# Nanobody substitutions against a Telluria HMA domain

The target was an HMA domain-containing protein from the Telluria group: MQTTVLNIVGMSDAEKAQAVAATLQAMAGVSAINITTTRGQAEIKYDGAVVSPQILADQLSRAGYPAQPEGASSGSCCGGCCGG

The starting nanobody, numbered sequentially along its chain, was: QVQLVESGGGSAQPGGSLRLSCAVSGSISGNFIRGWFRQAPGKQRELVARIYSSGGRTNYADSVKGRFTISRDNGWNTVYLQSNSLKPEDSAVYYCNVLMYDDETQTLQTYWGQGTQVTVSS

Predicted structure:
């Protein structure tokens, strides 16, 4: 069981939050959802063998809620991997 | 704190009926969606039916339309799933669910029941 945070554009009220949550719950592999509308974020617990953060974000974007996984992966060189 | 208690599961014959109940304990307010999901062995959990607190809108999976009916009591303490014309394919663990938006904290959280087994056998 894994957790991801999605940043969701335009999710600022209860109706939009419910629509986002309902969309995600309809997807296989989604276990729990916690949405904070003041931050425009959805924290989602999911089964990584069934679904991925990319798939979740894509489905929300198709539903009219452009979404993007929060940049948790740090592939940049800023963290001390730059020559030393 | 919100607690969900399912009941009404059990065995049925093909073509039979069962009525599932999901009682909520604790505070439930504002906008919320009550729902039923199911999960058969070796399969992903799927939506069965849901009902919205605002406007009383309902939504059903295509596989159960015309056979299952979601309803609620006047106070939204209990939500029911009337399951008619049951098929062996309907055998699964049925989970009730709440999507509840708290206007004071501006957060939405999900709550799940423990599940109740429905078995349809010939």
């Amino acid at each position: 069981m894994q957790t991801t945070v999605l940043n969701i554009v335009g999710m600022s009220d209860a109706e939009k939050a419910q629509a986002v949550a309902a969309t995600l719950q309809a997807m296989a592999g989604v276990s729990a959802i916690n949405i904070t509308t003041t931050r425009g974020q959805a924290e989602i617990k999911y089964d990584g063998a069934v679904v991925s953060p990319q798939i979740l974000a894509d489905q929300l974007s198709r539903a009219g809620y452009p979404a993007q996984p929060e940049g948790a992966s740090s592939g940049s060189c800023c963290g001390g991997c730059c020559g030393g | 704190q919100v607690q969900l208690v399912e009941s009404g599961g059990g065995s049925a014959q093909p073509g039979g009926s069962l009525r599932l109940s999901c009682a909520v304990s604790g505070s439930i307010s504002g906008n919320f969606i009550r729902g039923w999901f199911r999960q058969a062995p070796g399969k992903q959990r799927e939506l069965v039916a849901r009902i919205y607190s605002s406007g009383g809108r309902t939504n059903y999976a295509d596989s159960v339309k015309g056979r299952f009916t979601i309803s609620r009591d006047n106070g939204w303490n209990t939500v029911y799933l009337q399951s008619n014309s049951l098929k062996p394919e309907d055998s699964a663990v049925y989970y009730c669910n709440v999507l509840m938006y708290d206007d004071e904290t501006q957060t939405l959280q999900t709550y799940w029941g423990q599940g109740t087994q429905v078995t349809v056998s010939s």

Nothing here was measured experimentally; the structures and binding effects were all computational predictions.

Step 1. We began with L99Y/Q109D in the binder's CDR3. L99 had rested against target A21, A22 and Q25, while Q109 only grazed target I33 and N34. Predicted binding deteriorated sharply versus the starting design. No reliable pose emerged, so we could not tell whether the larger ring, the new charge or both were responsible.

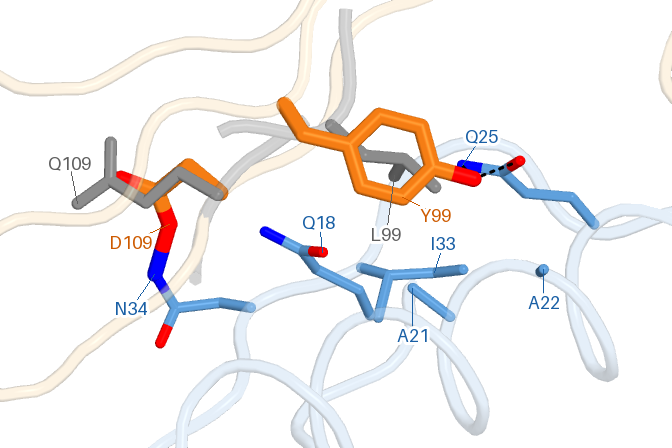
L99Y/Q109D near target A21, A22, Q25, I33 and N34, with old side chains gray, new ones orange and target residues blue. Only one of the repeated predictions is pictured each time, with dashes for its possible hydrogen bonds; the text follows the consensus of the predictions, so the two can differ.

Step 2. L99W/Y101W changed the same leucine along with CDR3's Y101, which lay against target A14, A17 and T37 and hydrogen-bonded to T37. Predicted affinity was reduced. W99 traded target Q25 for Q18, W101 lost A17 and the hydrogen bond, and binder L108 left target A21. Two bulky rings may have crowded CDR3 against the helix.

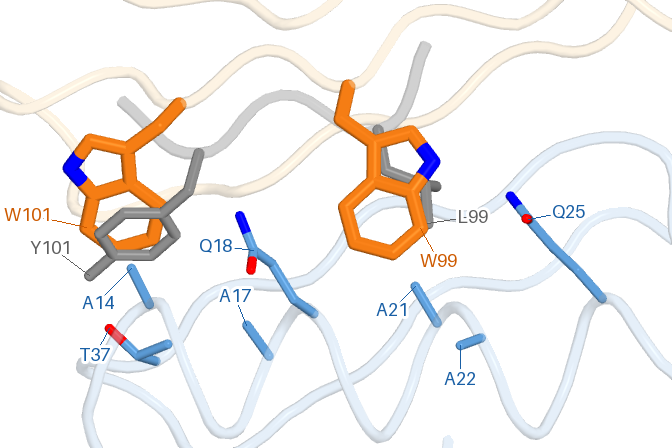
L99W/Y101W beside target A14, A17, Q18, A21, A22 and T37.

Step 3. N31R/Y52W/Y101W spanned all three CDRs. The backbone of N31 had hydrogen-bonded to target Q18, Y52 had no lasting contact, and Y101 sat as before. With these substitutions, modelled affinity was roughly preserved, and we stayed with the starting design. R31 merely brushed target A14, E15 and Q18, W52 made no lasting contact either, and W101 kept the tyrosine's packing without its hydrogen bond. Small gains and losses may have cancelled.

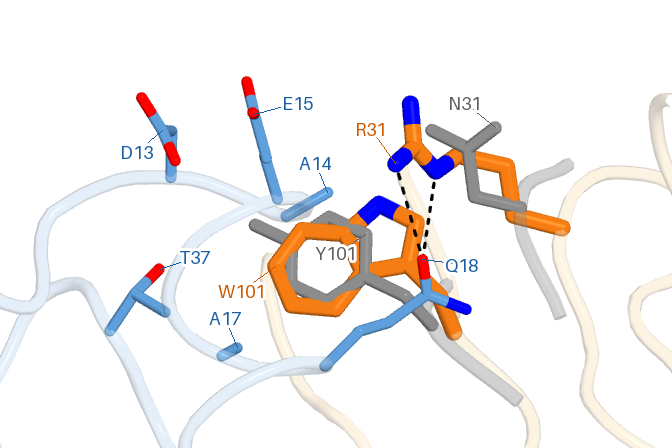
N31R and Y101W near target A14, E15, A17, Q18 and T37.

Step 4. T110M replaced a CDR3 threonine that packed against target I33 and hydrogen-bonded to its backbone through both main chain and side chain. This variant was predicted to bind tighter and became the best design so far. Methionine gave up the side-chain bond, kept the backbone pairing and reached target Q25 and A32 as well. Its long, flexible, nonpolar chain probably filled space between helix and strand that threonine could not.

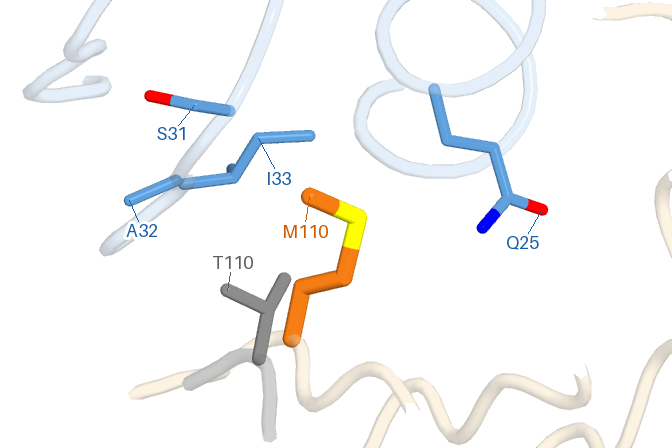
T110M among target Q25, S31, A32 and I33.

Step 5. N97L/Q106D altered two CDR3 residues: N97 had hydrogen-bonded to target Q25, and Q106 had held target T37 through its backbone while leaning on T38. The pair was expected to leave the binder less able to bind. D106 kept those contacts, but L97 found no stable partner, and binder R50 lost a hydrogen bond to the target A22 backbone. Leucine cannot replace an amide's hydrogen bonding, which made N97L the likelier culprit.

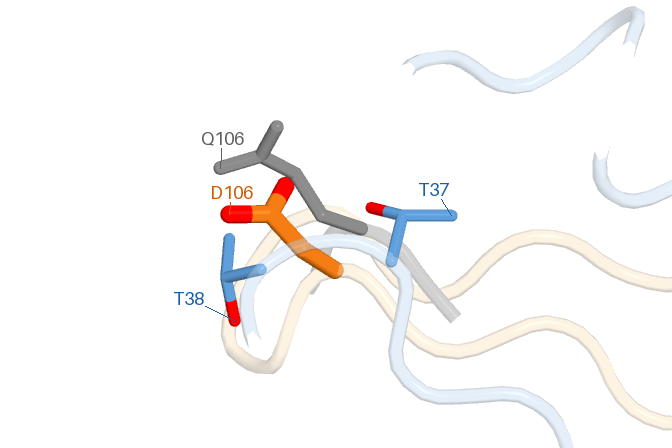
Q106D beside target T37 and T38.

Step 6. N31R/Q106E revisited the CDR1 residue bonded to target Q18 and the CDR3 residue at target T37 and T38. Modelled engagement of the target intensified, and both substitutions were carried forward. R31 now settled against target A14, E15 and Q18, binder Y52 reached Q18, and E106 kept glutamine's contacts. Arginine's length and positive charge plausibly suited the acidic E15, although it had only brushed that patch in step 3 and could not be credited alone.

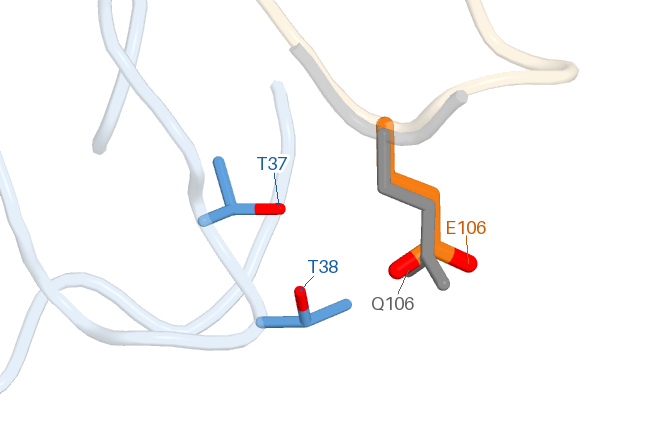
Q106E beside target T37 and T38.

Step 7. R50S/M110V shortened two side chains. R50, in CDR2, had hydrogen-bonded to target Q25 and the A22 backbone, and M110 had covered target Q25, S31, A32 and I33. Predicted binding deteriorated greatly versus the best design so far. S50 lost touch with the target, V110 held only target I33, and binder R31 came away from the helix. Both replacements seemed too short to bridge the gap.

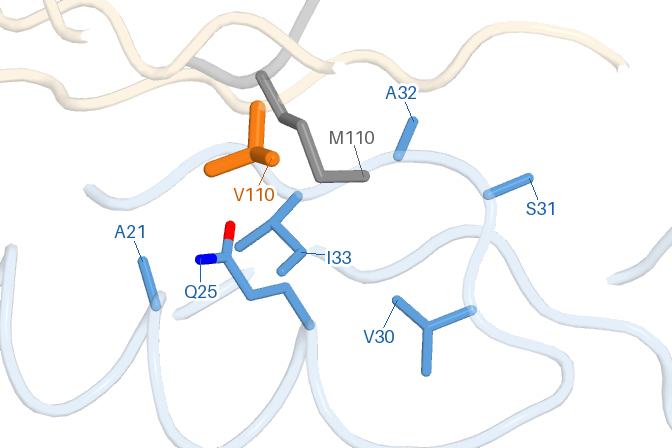
M110V near target Q25, S31, A32 and I33.

Step 8. R31K/Y52N changed the arginine lying on target A14, E15 and Q18 and the CDR2 tyrosine touching Q18. Computed affinity was greatly reduced. Neither new residue kept a stable contact, and binder R50 lost both its hydrogen bonds. Lysine retained the charge, but perhaps could not replace arginine's broad, flat guanidinium group, and asparagine offered less surface than tyrosine.

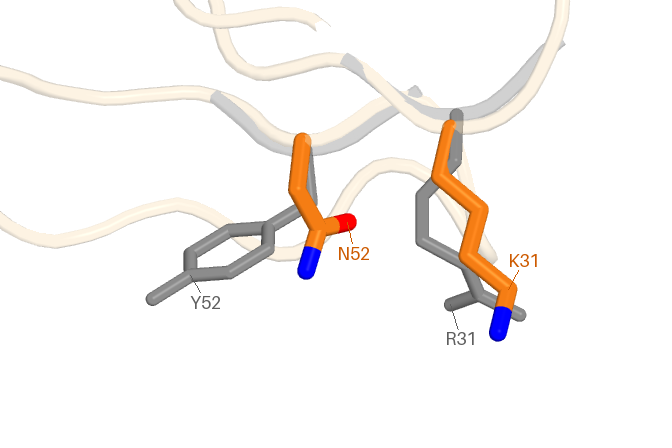
R31K/Y52N, with the old binder overlaid on the new pose and no target residue close enough to draw.

Step 9. R31K/N97Q paired that lysine substitution with a longer amide at N97, the partner of target Q25. Here predicted affinity fell steeply. Q97 still bonded to Q25, but the pose shifted, K31 was again detached, and binder I33 left target Q18. The lysine shared with step 8 was suspect, though the longer amide could also have displaced the binder.

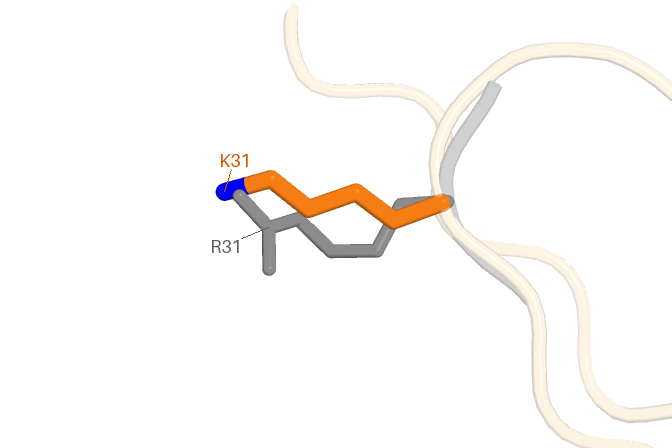
R31K, with the old binder overlaid on the new pose and no target residue close enough to draw.

Step 10. In Y52W/Y101W/Q109I, the outgoing Y52 had touched target Q18, Y101 had covered A14, A17 and T37, and Q109 had skimmed target I33 and N34. Against the best design so far, this variant was predicted to bind tighter, and we kept all three substitutions. W52 only grazed target Q18 and A22, W101 preserved the packing without the T37 hydrogen bond, and I109 packed against N34. Isoleucine favors extended strands and may have steadied CDR3 along the target's strand. Both tryptophans had appeared in the neutral step 3, which hinted at Q109I without isolating it.

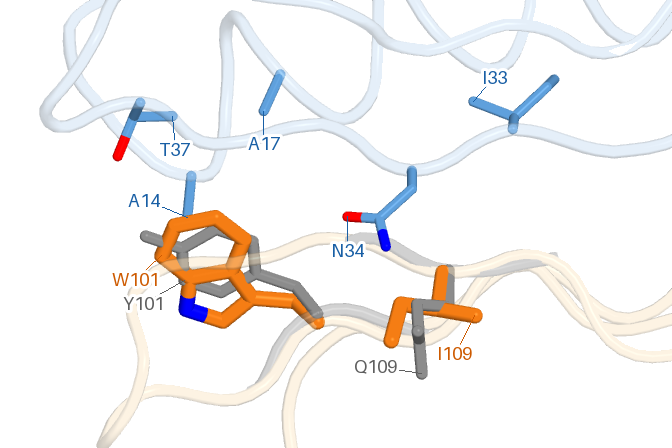
Y101W and Q109I near target A14, A17, I33, N34 and T37.

Step 11. L108F enlarged a CDR3 leucine that nestled against target A17, Q18 and A21 and paired with the I35 backbone. The substitution was expected to leave the binder less able to bind. F108 kept the same partners, but binder W101 lost target A17, and binder T107 moved from target T36 to I35. The ring probably nudged its neighbors out of place.

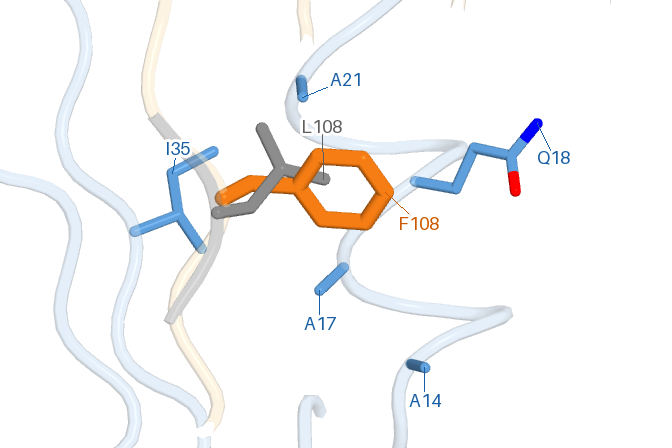
L108F among target A17, Q18, A21 and I35.

Step 12. I33F changed the binder's CDR1 isoleucine, which rested on target Q18. Predicted engagement waned markedly. F33 still touched Q18, but binder R31 lost target A14 and E15, and binder L99 lost Q25. Despite new contacts in CDR3, the extra bulk appeared to push CDR1 away from the start of the helix.

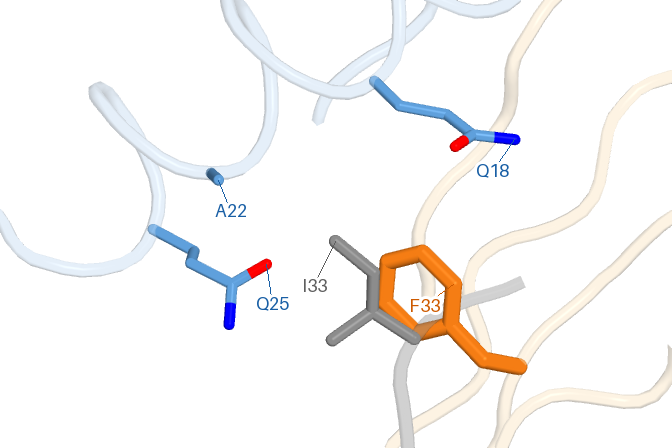
I33F near target Q18, A22 and Q25.

Step 13. L99I moved the branch point of the CDR3 side chain lying on target A21 and Q25. Modelled binding deteriorated versus the best design so far. I99 touched the same residues, so the contacts did not explain the loss; leucine's shape may simply have fitted better.

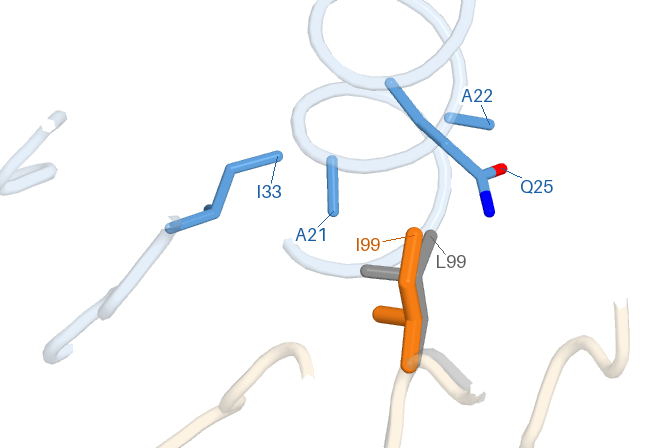
L99I beside target A21 and Q25.

Step 14. R31N/T107Q restored the original asparagine in place of the arginine on target A14, E15 and Q18, and lengthened CDR3's T107, which lay on target T36. Predicted affinity was reduced. Q107 added hydrogen bonds to target N34 and T36, while N31 scarcely reached Q18. Any benefit from those bonds was probably outweighed by the loss of arginine's packing.

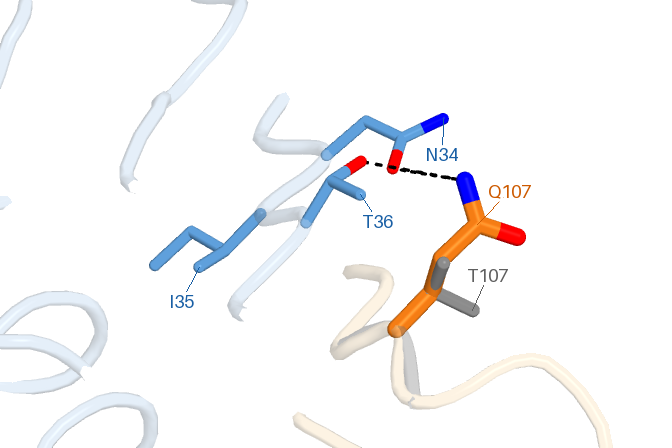
T107Q beside target N34, I35 and T36.

Step 15. R50G/L99S/L108F changed three residues facing the target helix: R50 had bonded to A22 and Q25, L99 had covered A21 and Q25, and L108 had met A17, Q18 and A21. With these, computed affinity dropped sharply, and no dependable pose remained. Glycine and serine presumably removed polar and nonpolar support together, on top of a phenylalanine already unfavorable in step 11.

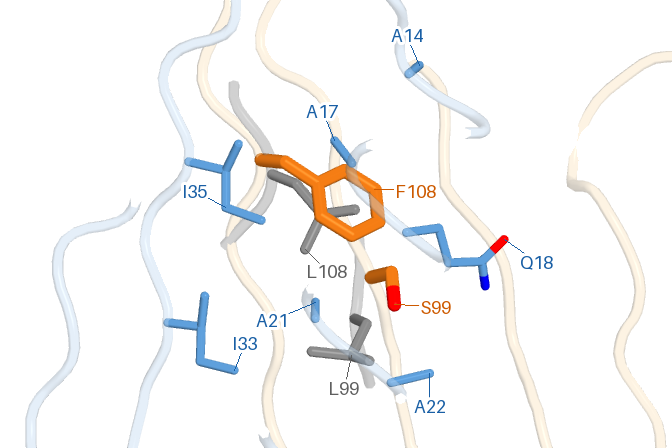
L99S and L108F near target A17, Q18, A21, A22 and I35.

Step 16. R31I/I33H/L99F replaced the binder residues resting on target A14, E15 and Q18, on Q18 alone, and on A21 and Q25, respectively. The variant was predicted to bind far more weakly. H33 bonded to target Q25 and F99 added target I33, but I31 lost contact, binder W101 left target A17, and binder L108 left A21. A shorter residue at 31 and two new rings seemed to disturb the fit along the helix.

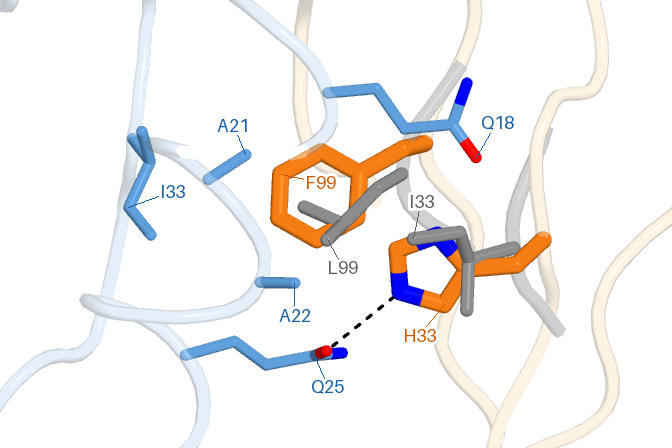
I33H and L99F near target Q18, A21, Q25 and I33.

Step 17. R31Y/T107S again changed the arginine on target A14, E15 and Q18 and the threonine on target T36. The pair was expected to leave the binder much less able to bind. Y31 only skimmed Q18, S107 exchanged packing on T36 for a hydrogen bond, and binder W101 lost target A17. Losing arginine's reach and charge, along with threonine's methyl group, was a plausible cause.

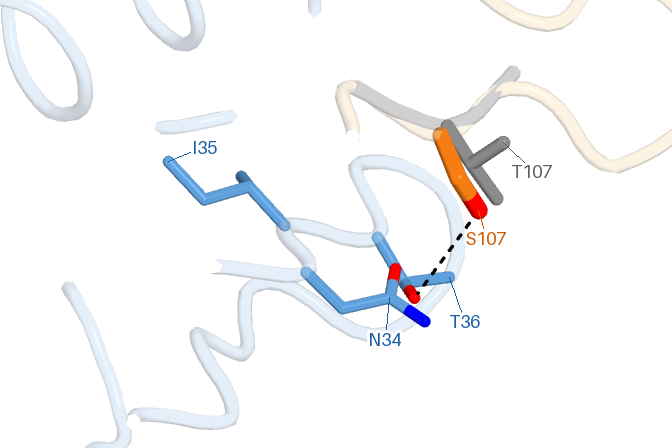
T107S beside target N34, I35 and T36.

The best design overall came from step 10. It carried N31R/Y52W/Y101W/Q106E/Q109I/T110M and was predicted to bind far better than the start, with a confidently modelled interface: QVQLVESGGGSAQPGGSLRLSCAVSGSISGRFIRGWFRQAPGKQRELVARIWSSGGRTNYADSVKGRFTISRDNGWNTVYLQSNSLKPEDSAVYYCNVLMWDDETETLIMYWGQGTQVTVSS

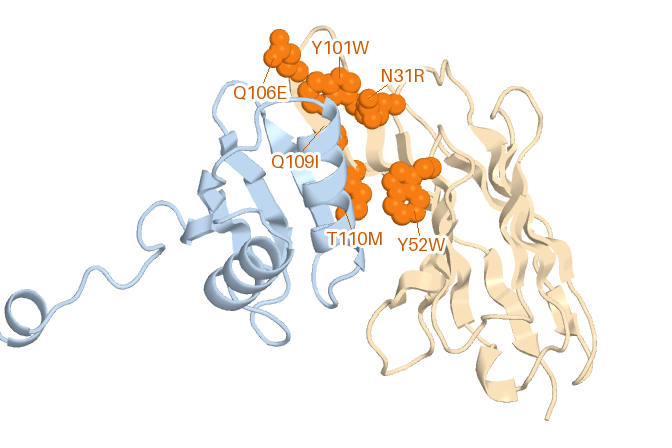
The final complex, with the target pale blue, the binder pale orange and side chains that differ from the start as orange spheres.

So what did this target want? Along its strand and the adjoining loop, the predictions favored backbone pairing of binder E106, L108 and M110 with target T37, I35 and I33. They favored a long, flexible nonpolar side chain at 110 and, less certainly, branched ones at 107 and 109. On the alanine-rich helix, they preferred compact aliphatic residues, namely binder I33, L99 and L108, with tyrosine or tryptophan at 101 covering target A14 and A17. Around that core they favored arginine at 31, beside target E15, and hydrogen bonds from binder R50 and N97 to target Q25, although none of these was changed alone.

The predictions argued against rings at binder positions 33, 99 and 108, against isoleucine at 99, and against shortening 50 and 110 together. Every variant that replaced R31 also fared worse, even with lysine. New hydrogen bonds did not rescue designs that had lost their packing on the helix.